Engineer: The target is phage antitermination protein Q from Moraxellaceae, possibly a single domain of it.

Target sequence: MIDILEEWGKWSRHDWGSYSSPLYHLMRAHNPDFRTGDAYAPDITDDEAMRVSAIVCDLARHNKVLAEVLKRRYINNMSLRQISRYYLTPLEYPAQASLSWHDKNKKRVHPQVTARLLEEAEKYVRSRL

Starting nanobody sequence: QVQLQESGGGLVQAGGSLRLSCAASGSNIRVLEFDWDRQAPGKQRELVATIDNNGNTDYADSVKGRFTISRDNAKNTVYLQMNSLKPEDTAVYYCNALVELSVFDRQVYWGQGTQVTVSS

A model of the two together, with the target as the first chain:
Amino acid sequence: MIDILEEWGKWSRHDWGSYSSPLYHLMRAHNPDFRTGDAYAPDITDDEAMRVSAIVCDLARHNKVLAEVLKRRYINNMSLRQISRYYLTPLEYPAQASLSWHDKNKKRVHPQVTARLLEEAEKYVRSRL
Amino acid sequence: QVQLQESGGGLVQAGGSLRLSCAASGSNIRVLEFDWDRQAPGKQRELVATIDNNGNTDYADSVKGRFTISRDNAKNTVYLQMNSLKPEDTAVYYCNALVELSVFDRQVYWGQGTQVTVSS
Repeated sequence: MIDILEEWGKWSRHDWGSYSSPLYHLMRAHNPDFRTGDAYAPDITDDEAMRVSAIVCDLARHNKVLAEVLKRRYINNMSLRQISRYYLTPLEYPAQASLSWHDKNKKRVHPQVTARLLEEAEKYVRSRL
Repeated sequence: QVQLQESGGGLVQAGGSLRLSCAASGSNIRVLEFDWDRQAPGKQRELVATIDNNGNTDYADSVKGRFTISRDNAKNTVYLQMNSLKPEDTAVYYCNALVELSVFDRQVYWGQGTQVTVSS
């Protein structure tokens, strides 16, 4: 029911939008629903979120692309198509010909490549929780 | 803090037209891409149309030739002109915006959705 990665993303958006300050923590205590478009406050403790962050940092040392795809999906709320277009395509990430196409003379990476990378990143993180 | 506000939905007869609008509010925001998605009852959300900050567009096959996406960068507003509407276009339509907050920070925001109902 509760997806720890979705909740980690919500939690991270709060921290990414502010300095670690007493005012920020006071705002969270008084306004648990404030968001950059999120409907609900994160349902995850700081300790749980920091554990997820540590595993994602470890993933980044192992495979930077996997960690970046995961962060874009869960922290930045990007779709598979958006990650393909705005991250994997500029990176020129290798893909089979059937998983790439040309748009205005630029080779694009198919969102199924992003889906595979995201699944691999999710498996890495969930198996270490 | 960026907020998206959709408007323009409603009830229309088959063959009719509607124009949806979605305004992105916030100070000093740069919207790299607007999307329109829709979700019909019992179905998964699907991409309907996209427009990037250079005006390049793309459409789902089911709406090509009938729907037109456009944007007004001065107002940070995206539009969806929907012509030749069919009952199968009935759905909640959501706008979303990929916003560049900094060169290293991009964030997607969603609107709350607007209902479009096409009667036979």

Analyst: All structures and outcomes here are computed rather than measured, so every statement about binding is a prediction.

Engineer: Numbering each chain sequentially, the first design has Leu32→Met in the nanobody's CDR1, with Asp105→Lys and Tyr109→Phe in CDR3. How does it compare with the start?

Analyst: The predicted effect is strongly negative, with no reliable pose. Originally, Tyr109 rests against the target's Thr36, Leu32 grazes its Tyr86, and Asp105 has no lasting partner. A new positive charge may suit this arginine-bearing site poorly, but the three mutations cannot be separated.

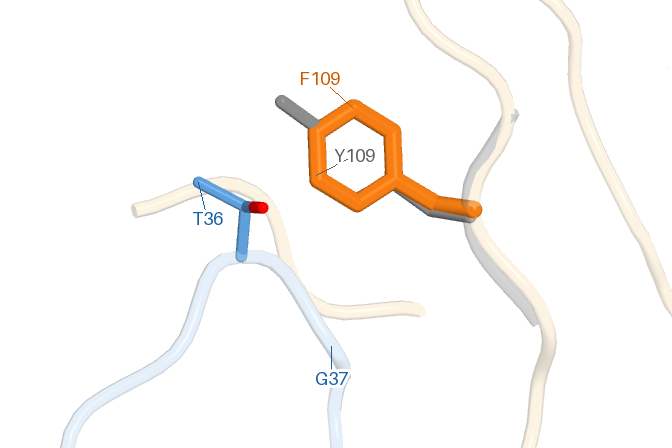
Tyr109→Phe is laid onto the earlier pose near Thr36 and Gly37, with the old side chain gray, the new one orange and target residues blue. Each close-up shows one of several predicted models, with close polar atoms joined by dashes; the description keeps to bonds found in a majority of the models.

Engineer: What about Leu98→Lys and Tyr109→Leu, both in CDR3?

Analyst: They are predicted to impair binding severely, and the placement becomes uncertain. Leu98 lies against the target's Met78 and Tyr86, a largely hydrophobic patch where a charge could be costly. Leucine at 109 also removes the ring that meets the target's Thr36.

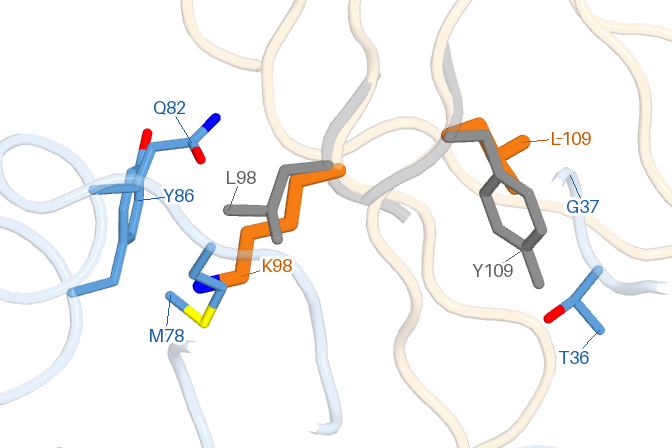
Leu98→Lys and Tyr109→Leu are overlaid on the earlier pose near the target's Thr36, Met78, Gln82 and Tyr86.

Engineer: And Thr50→Asp in CDR2, with Leu98→Tyr?

Analyst: The calculation strongly disfavors the pair and finds no dependable pose. Thr50 only brushes the target's Arg81, so an aspartate could in principle pair with it. However, the binder's Glu33 and Asp35 already do, and tyrosine may crowd the space Leu98 fills.

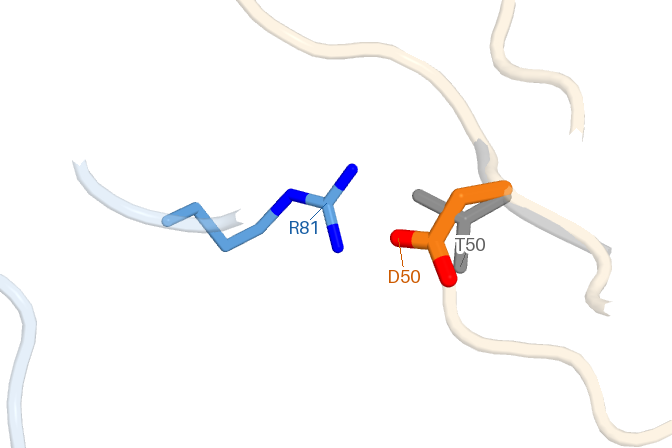
Thr50→Asp is overlaid on the earlier pose beside the target's Arg81.

Engineer: How does Asn56→Tyr in CDR2 fare with Leu98→Asn and Tyr109→Phe?

Analyst: The predicted effect is large and negative, leaving no trustworthy complex. All three original residues touch the target: Asn56 at Lys104, Leu98 at Met78 and Tyr86, and Tyr109 at Thr36. Replacing leucine with a polar amide plausibly weakens the hydrophobic contact, though its share is unknown.

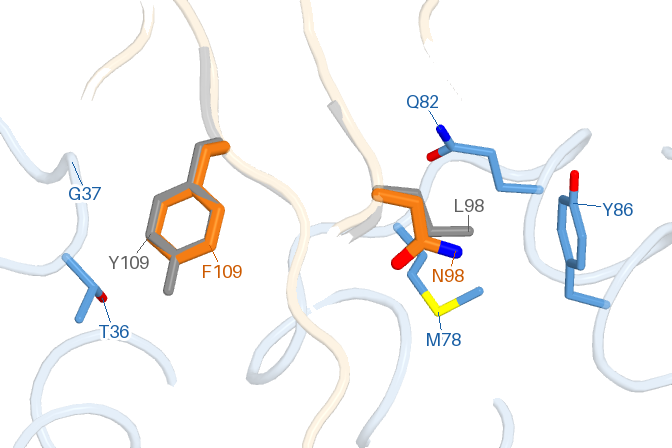
Leu98→Asn and Tyr109→Phe are overlaid on the earlier pose near the target's Thr36, Met78, Gln82 and Tyr86.

Engineer: Suppose CDR2 takes Thr50→Arg and Asp52→Trp.

Analyst: Binding is predicted to be greatly impaired, with no convincing pose. Asp52 forms a salt bridge with the target's Arg85, which tryptophan cannot replace. Arginine at 50 also puts positive charge near the target's Arg81, so both mutations probably work against charge pairing.

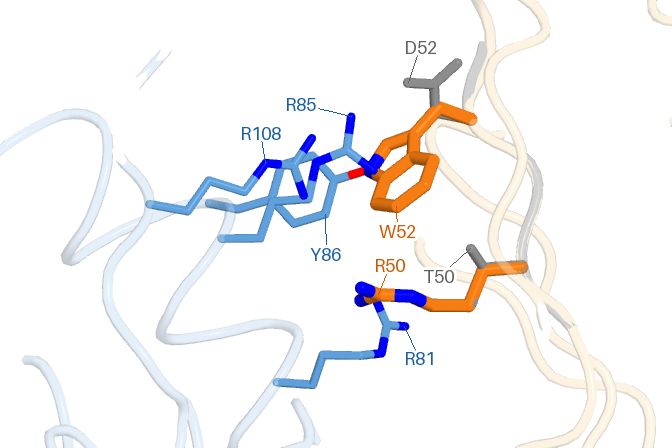
Asp52→Trp and Thr50→Arg are overlaid on the earlier pose near the target's Arg81, Arg85, Tyr86 and Arg108.

Engineer: What does Leu98→Phe do alone?

Analyst: It is disfavored by the calculation. Phenylalanine still lies against the target's Met78 and Tyr86, but the binder's Gln107 loses its hydrogen bonds to the target backbone at Ile75 and Asn76. The larger ring may nudge the rest of CDR3 out of position.

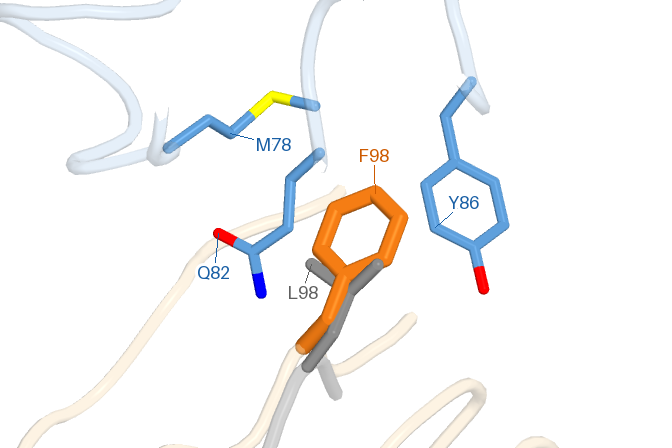
Leu98→Phe is shown with the target's Met78, Gln82 and Tyr86.

Engineer: Next are Glu33→Asp in CDR1 and Arg106→Tyr in CDR3.

Analyst: Their predicted effect is negative, and the pose is unreliable. Glu33 forms salt bridges with the target's Arg81 and Arg85 and hydrogen bonds with its Gln82 and Tyr86. Aspartate keeps the charge but may be too short for that network. Arg106 bonds to the target's Asn76 through its backbone, which tyrosine could retain, although its replacement may also matter.

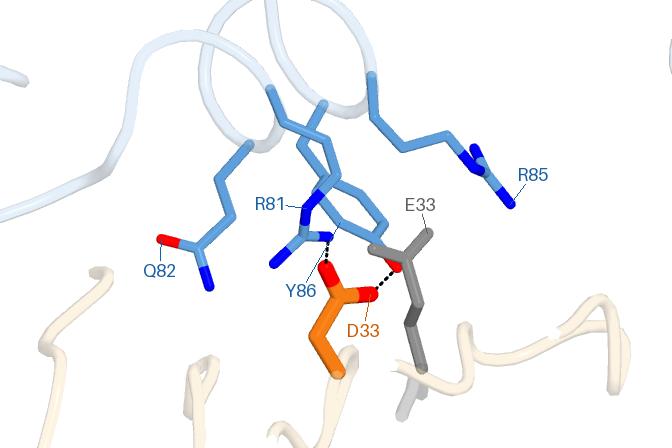
Glu33→Asp is shown with the target's Arg81, Gln82, Arg85 and Tyr86.

Engineer: What happens with Val108→Tyr in CDR3?

Analyst: This mutation is predicted to impair binding sharply, and no clear pose emerges. Val108 makes a backbone-to-backbone hydrogen bond with the target's Asn76 and nestles against its Asn77 and Met78. Such a close approach probably leaves little room for a ring.

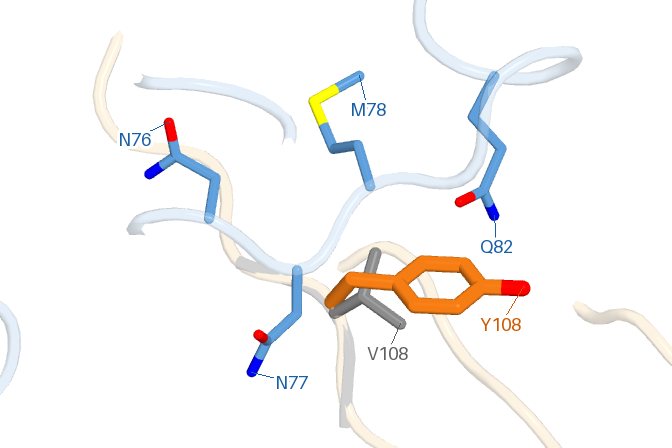
Val108→Tyr is overlaid on the earlier pose near the target's Asn76, Asn77, Met78 and Gln82.

Engineer: And Glu33→Lys together with Leu98→Met?

Analyst: These are heavily disfavored by the calculation, with the binding position unresolved. Lysine reverses the charge that pairs with the target's Arg81 and Arg85, making repulsion a likely cause. Methionine is a milder change against the target's Met78 and Tyr86, but cannot be judged separately.

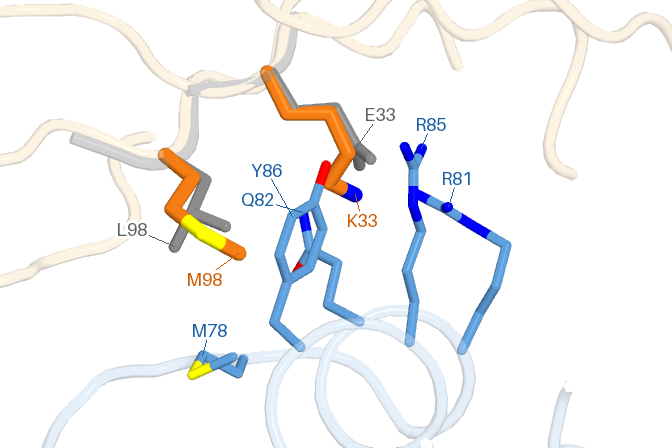
Glu33→Lys and Leu98→Met are overlaid on the earlier pose near the target's Met78, Arg81, Gln82, Arg85 and Tyr86.

Engineer: What about Asp58→Glu in CDR2?

Analyst: It is predicted to improve binding, and this becomes the best design so far. Asp58 has no consistent partner, whereas Glu58 forms a salt bridge with the target's Arg108. The extra methylene may supply the necessary reach, although the overall pose also shifts.

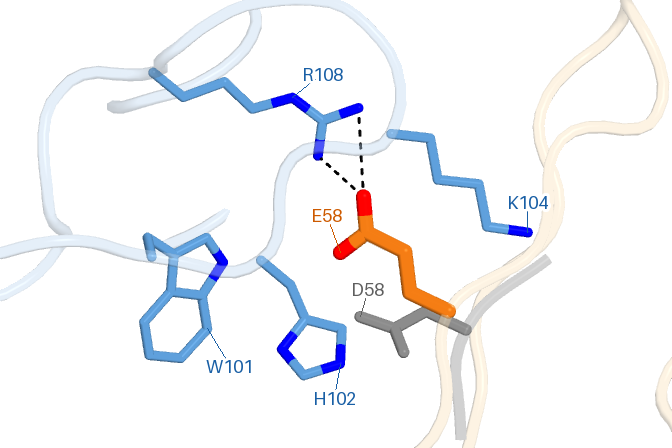
Asp58→Glu is shown with the target's Trp101, His102, Lys104 and Arg108.

Engineer: Keeping Glu58, what if we add Leu32→Tyr, Tyr59→Ser in CDR2, and Arg106→Thr?

Analyst: The predicted effect is strongly negative against the best design so far, with no credible pose. Leu32 only skims the target's Tyr86, Tyr59 has no regular contact, and Arg106 meets the target's Asn76 through its backbone. These contacts do not explain so large a loss.

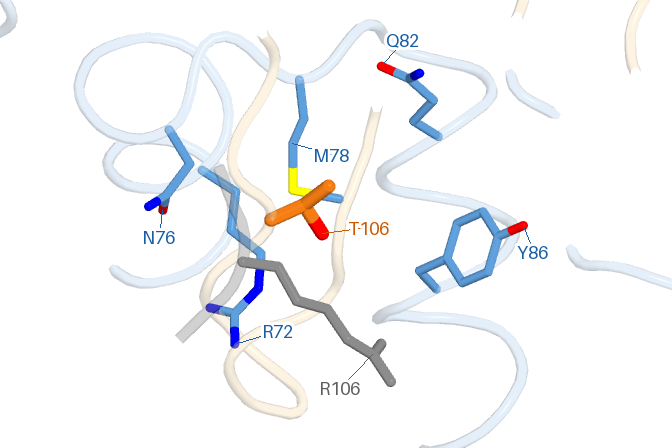
Arg106→Thr is overlaid on the earlier pose near the target's Arg72, Asn76, Met78, Gln82 and Tyr86.

Engineer: How does the Glu58 design respond to Leu98→Trp?

Analyst: The calculation disfavors it by a wide margin and cannot place the nanobody reliably. Tryptophan is hydrophobic, but much bulkier than the leucine against the target's Met78 and Tyr86. Together with phenylalanine's result, this suggests limited space.

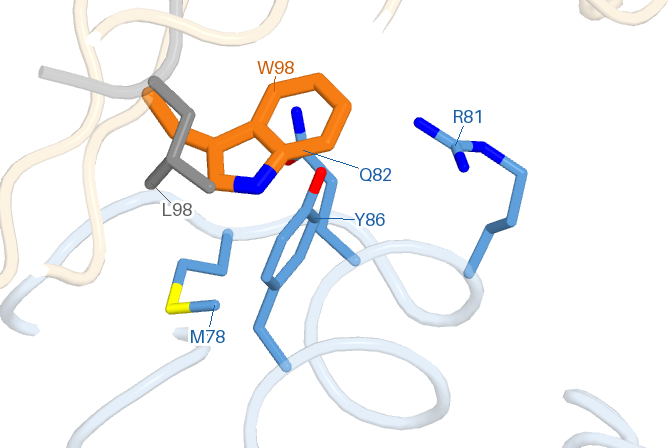
Leu98→Trp is overlaid on the earlier pose near the target's Met78, Arg81, Gln82 and Tyr86.

Engineer: And tryptophan in CDR1 instead, Leu32→Trp?

Analyst: A large impairment of binding is predicted, again without a dependable pose. Leucine's faint contact with the target's Tyr86 hardly accounts for that. The bulky ring might alter the loop that presents the binder's Glu33.

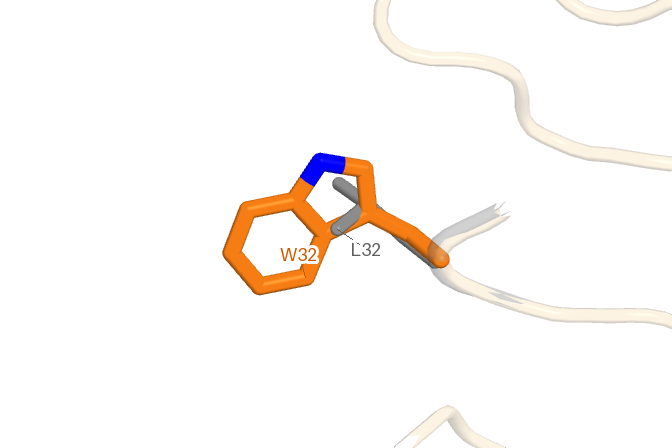
Leu32→Trp is overlaid on the earlier pose, with no target residue close enough to draw.

Engineer: What comes of Asp52→Pro with Asn96→Gln and Leu98→Val in CDR3?

Analyst: The set is strongly disfavored by the calculation, and its placement is uncertain. Proline cannot keep Asp52's salt bridge with the target's Arg85. Glutamine lengthens a side chain that hydrogen bonds to the target's Gln82, and valine shortens the one against its Met78 and Tyr86. Any of these could contribute.

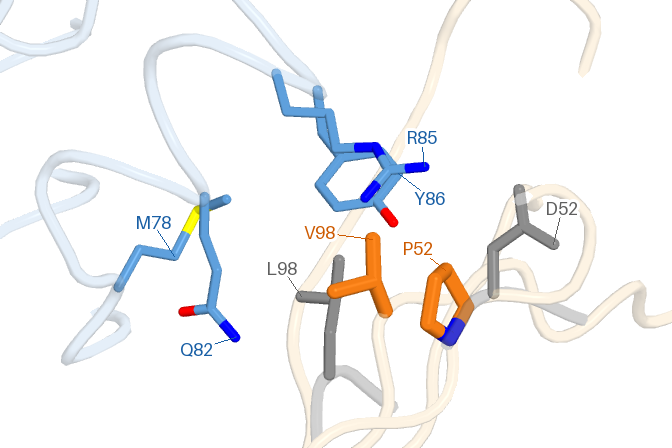
Leu98→Val and Asp52→Pro are shown with the target's Met78, Gln82, Arg85 and Tyr86.

Engineer: Consider Val31→Ile in CDR1, Asn56→Asp and Val108→Thr.

Analyst: The predicted effect is positive, and all three carry forward in the best design so far. Thr108 keeps valine's contacts with the target's Asn76, Asn77 and Met78 and adds a hydrogen bond to its Gln82. The pose shifts, and the binder's framework Trp110 gains a hydrogen bond to the target's Asn77 backbone. Position 31 stays out of steady contact, while 56 gives up a marginal touch with the target's Lys104. Threonine, shaped like valine but bearing a hydroxyl, is a plausible contributor, though it is not isolated.

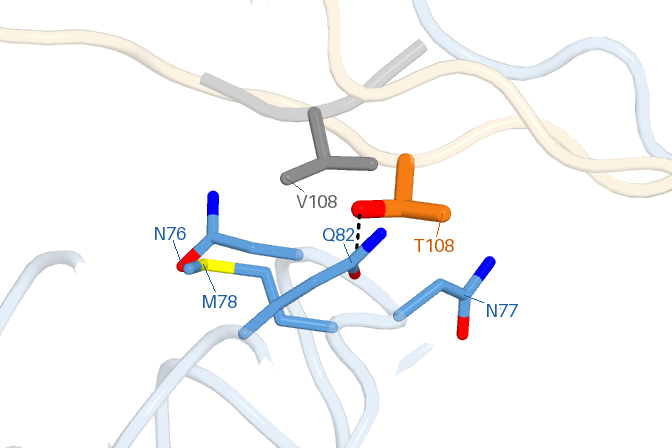
Val108→Thr is shown with the target's Asn76, Asn77, Met78 and Gln82.

Engineer: On that design, what about Phe34→Trp in CDR1 and Phe104→Asp in CDR3?

Analyst: The pair is favored by the calculation, so both join the best design so far. Neither position contacts the target consistently before or after, leaving the gain unexplained by contacts. Altered loop support or added negative charge are only possibilities.

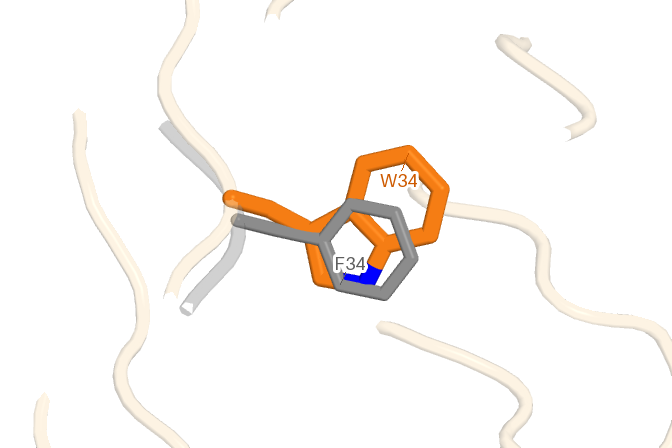
Phe34→Trp is shown with no target residue near enough to draw.

Engineer: From there, how do Leu32→Tyr and Asp52→Ser fare?

Analyst: They are predicted to impair binding substantially. Tyr32 rests on the target's Tyr86, as Leu32 now does, but Ser52 loses the salt bridge and only grazes its Arg85 and Tyr86. The binder's Thr50 also loses its hydrogen bond and packing with the target's Arg81, and Arg106 its hydrogen bond to the target's Tyr86 backbone. The missing charge is a likely factor, though tyrosine may share responsibility.

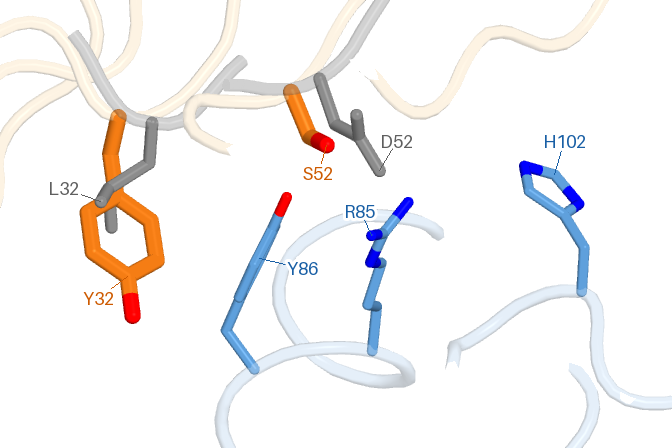
Asp52→Ser and Leu32→Tyr are shown with the target's Arg85, Tyr86 and His102.

Engineer: And Leu98→Glu on the best design so far?

Analyst: Its predicted effect is strongly negative, with no reliable pose. Leu98 here sits against the target's Met78, Gln82 and Tyr86. Despite the arginines nearby, a carboxylate in this patch would probably shed water without gaining a charged partner.

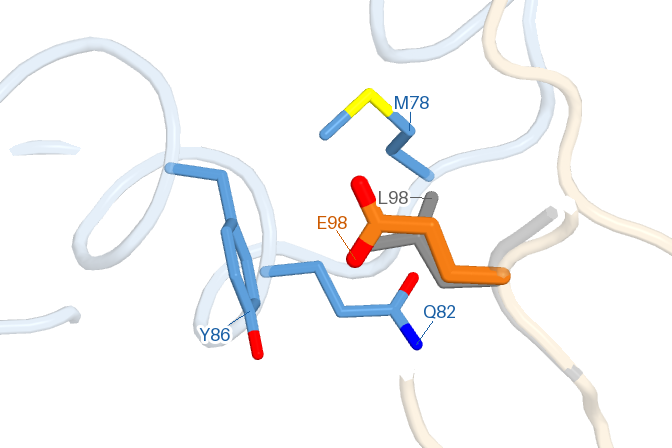
Leu98→Glu is overlaid on the earlier pose near the target's Met78, Gln82 and Tyr86.

Engineer: Which design is best overall?

Analyst: The one combining Val31→Ile, Phe34→Trp, Asn56→Asp, Asp58→Glu, Phe104→Asp and Val108→Thr. It is strongly favored over the start by the calculation, and its interface is confidently predicted.

Final sequence: QVQLQESGGGLVQAGGSLRLSCAASGSNIRILEWDWDRQAPGKQRELVATIDNNGDTEYADSVKGRFTISRDNAKNTVYLQMNSLKPEDTAVYYCNALVELSVDDRQTYWGQGTQVTVSS

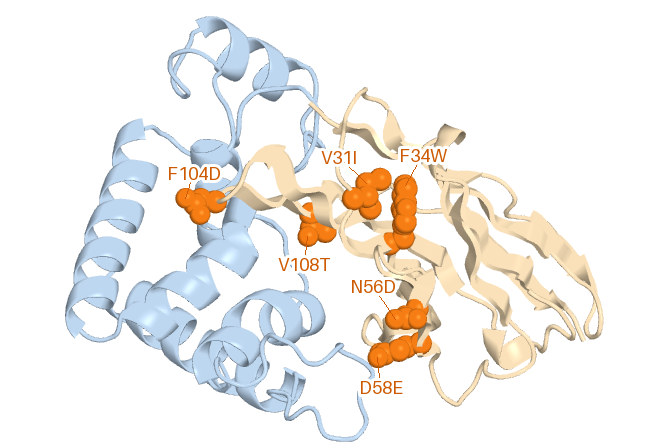
The final complex shows the target in pale blue, the binder in pale orange and side chains that differ from the start as orange spheres.

Engineer: So what does this target want from a binder?

Analyst: The predictions favor acidic side chains facing the target's Arg81 and Arg85, supplied by Glu33, Asp35 and Asp52, with Thr50 also hydrogen bonding to Arg81. They favor the longer acid at binder position 58, which in the final model hydrogen bonds to the target's Trp101 and His102 rather than pairing with its Arg108.

Against the target's Met78 and Tyr86, they favor a medium-sized hydrophobic residue, Leu98, with Leu32 also meeting Tyr86. The binder's Arg106, Gln107 and Thr108 hold the target's Asn76 through hydrogen bonds involving backbone atoms. Position 108 appears to need a compact side chain, and threonine there joins Asp35 and Asn96 in bonding to the target's Gln82.

The predictions argue against large rings at binder positions 32, 98 and 108, and against charge at 98. Every design that replaces Glu33 or Asp52 is also disfavored, although those mutations always come with others.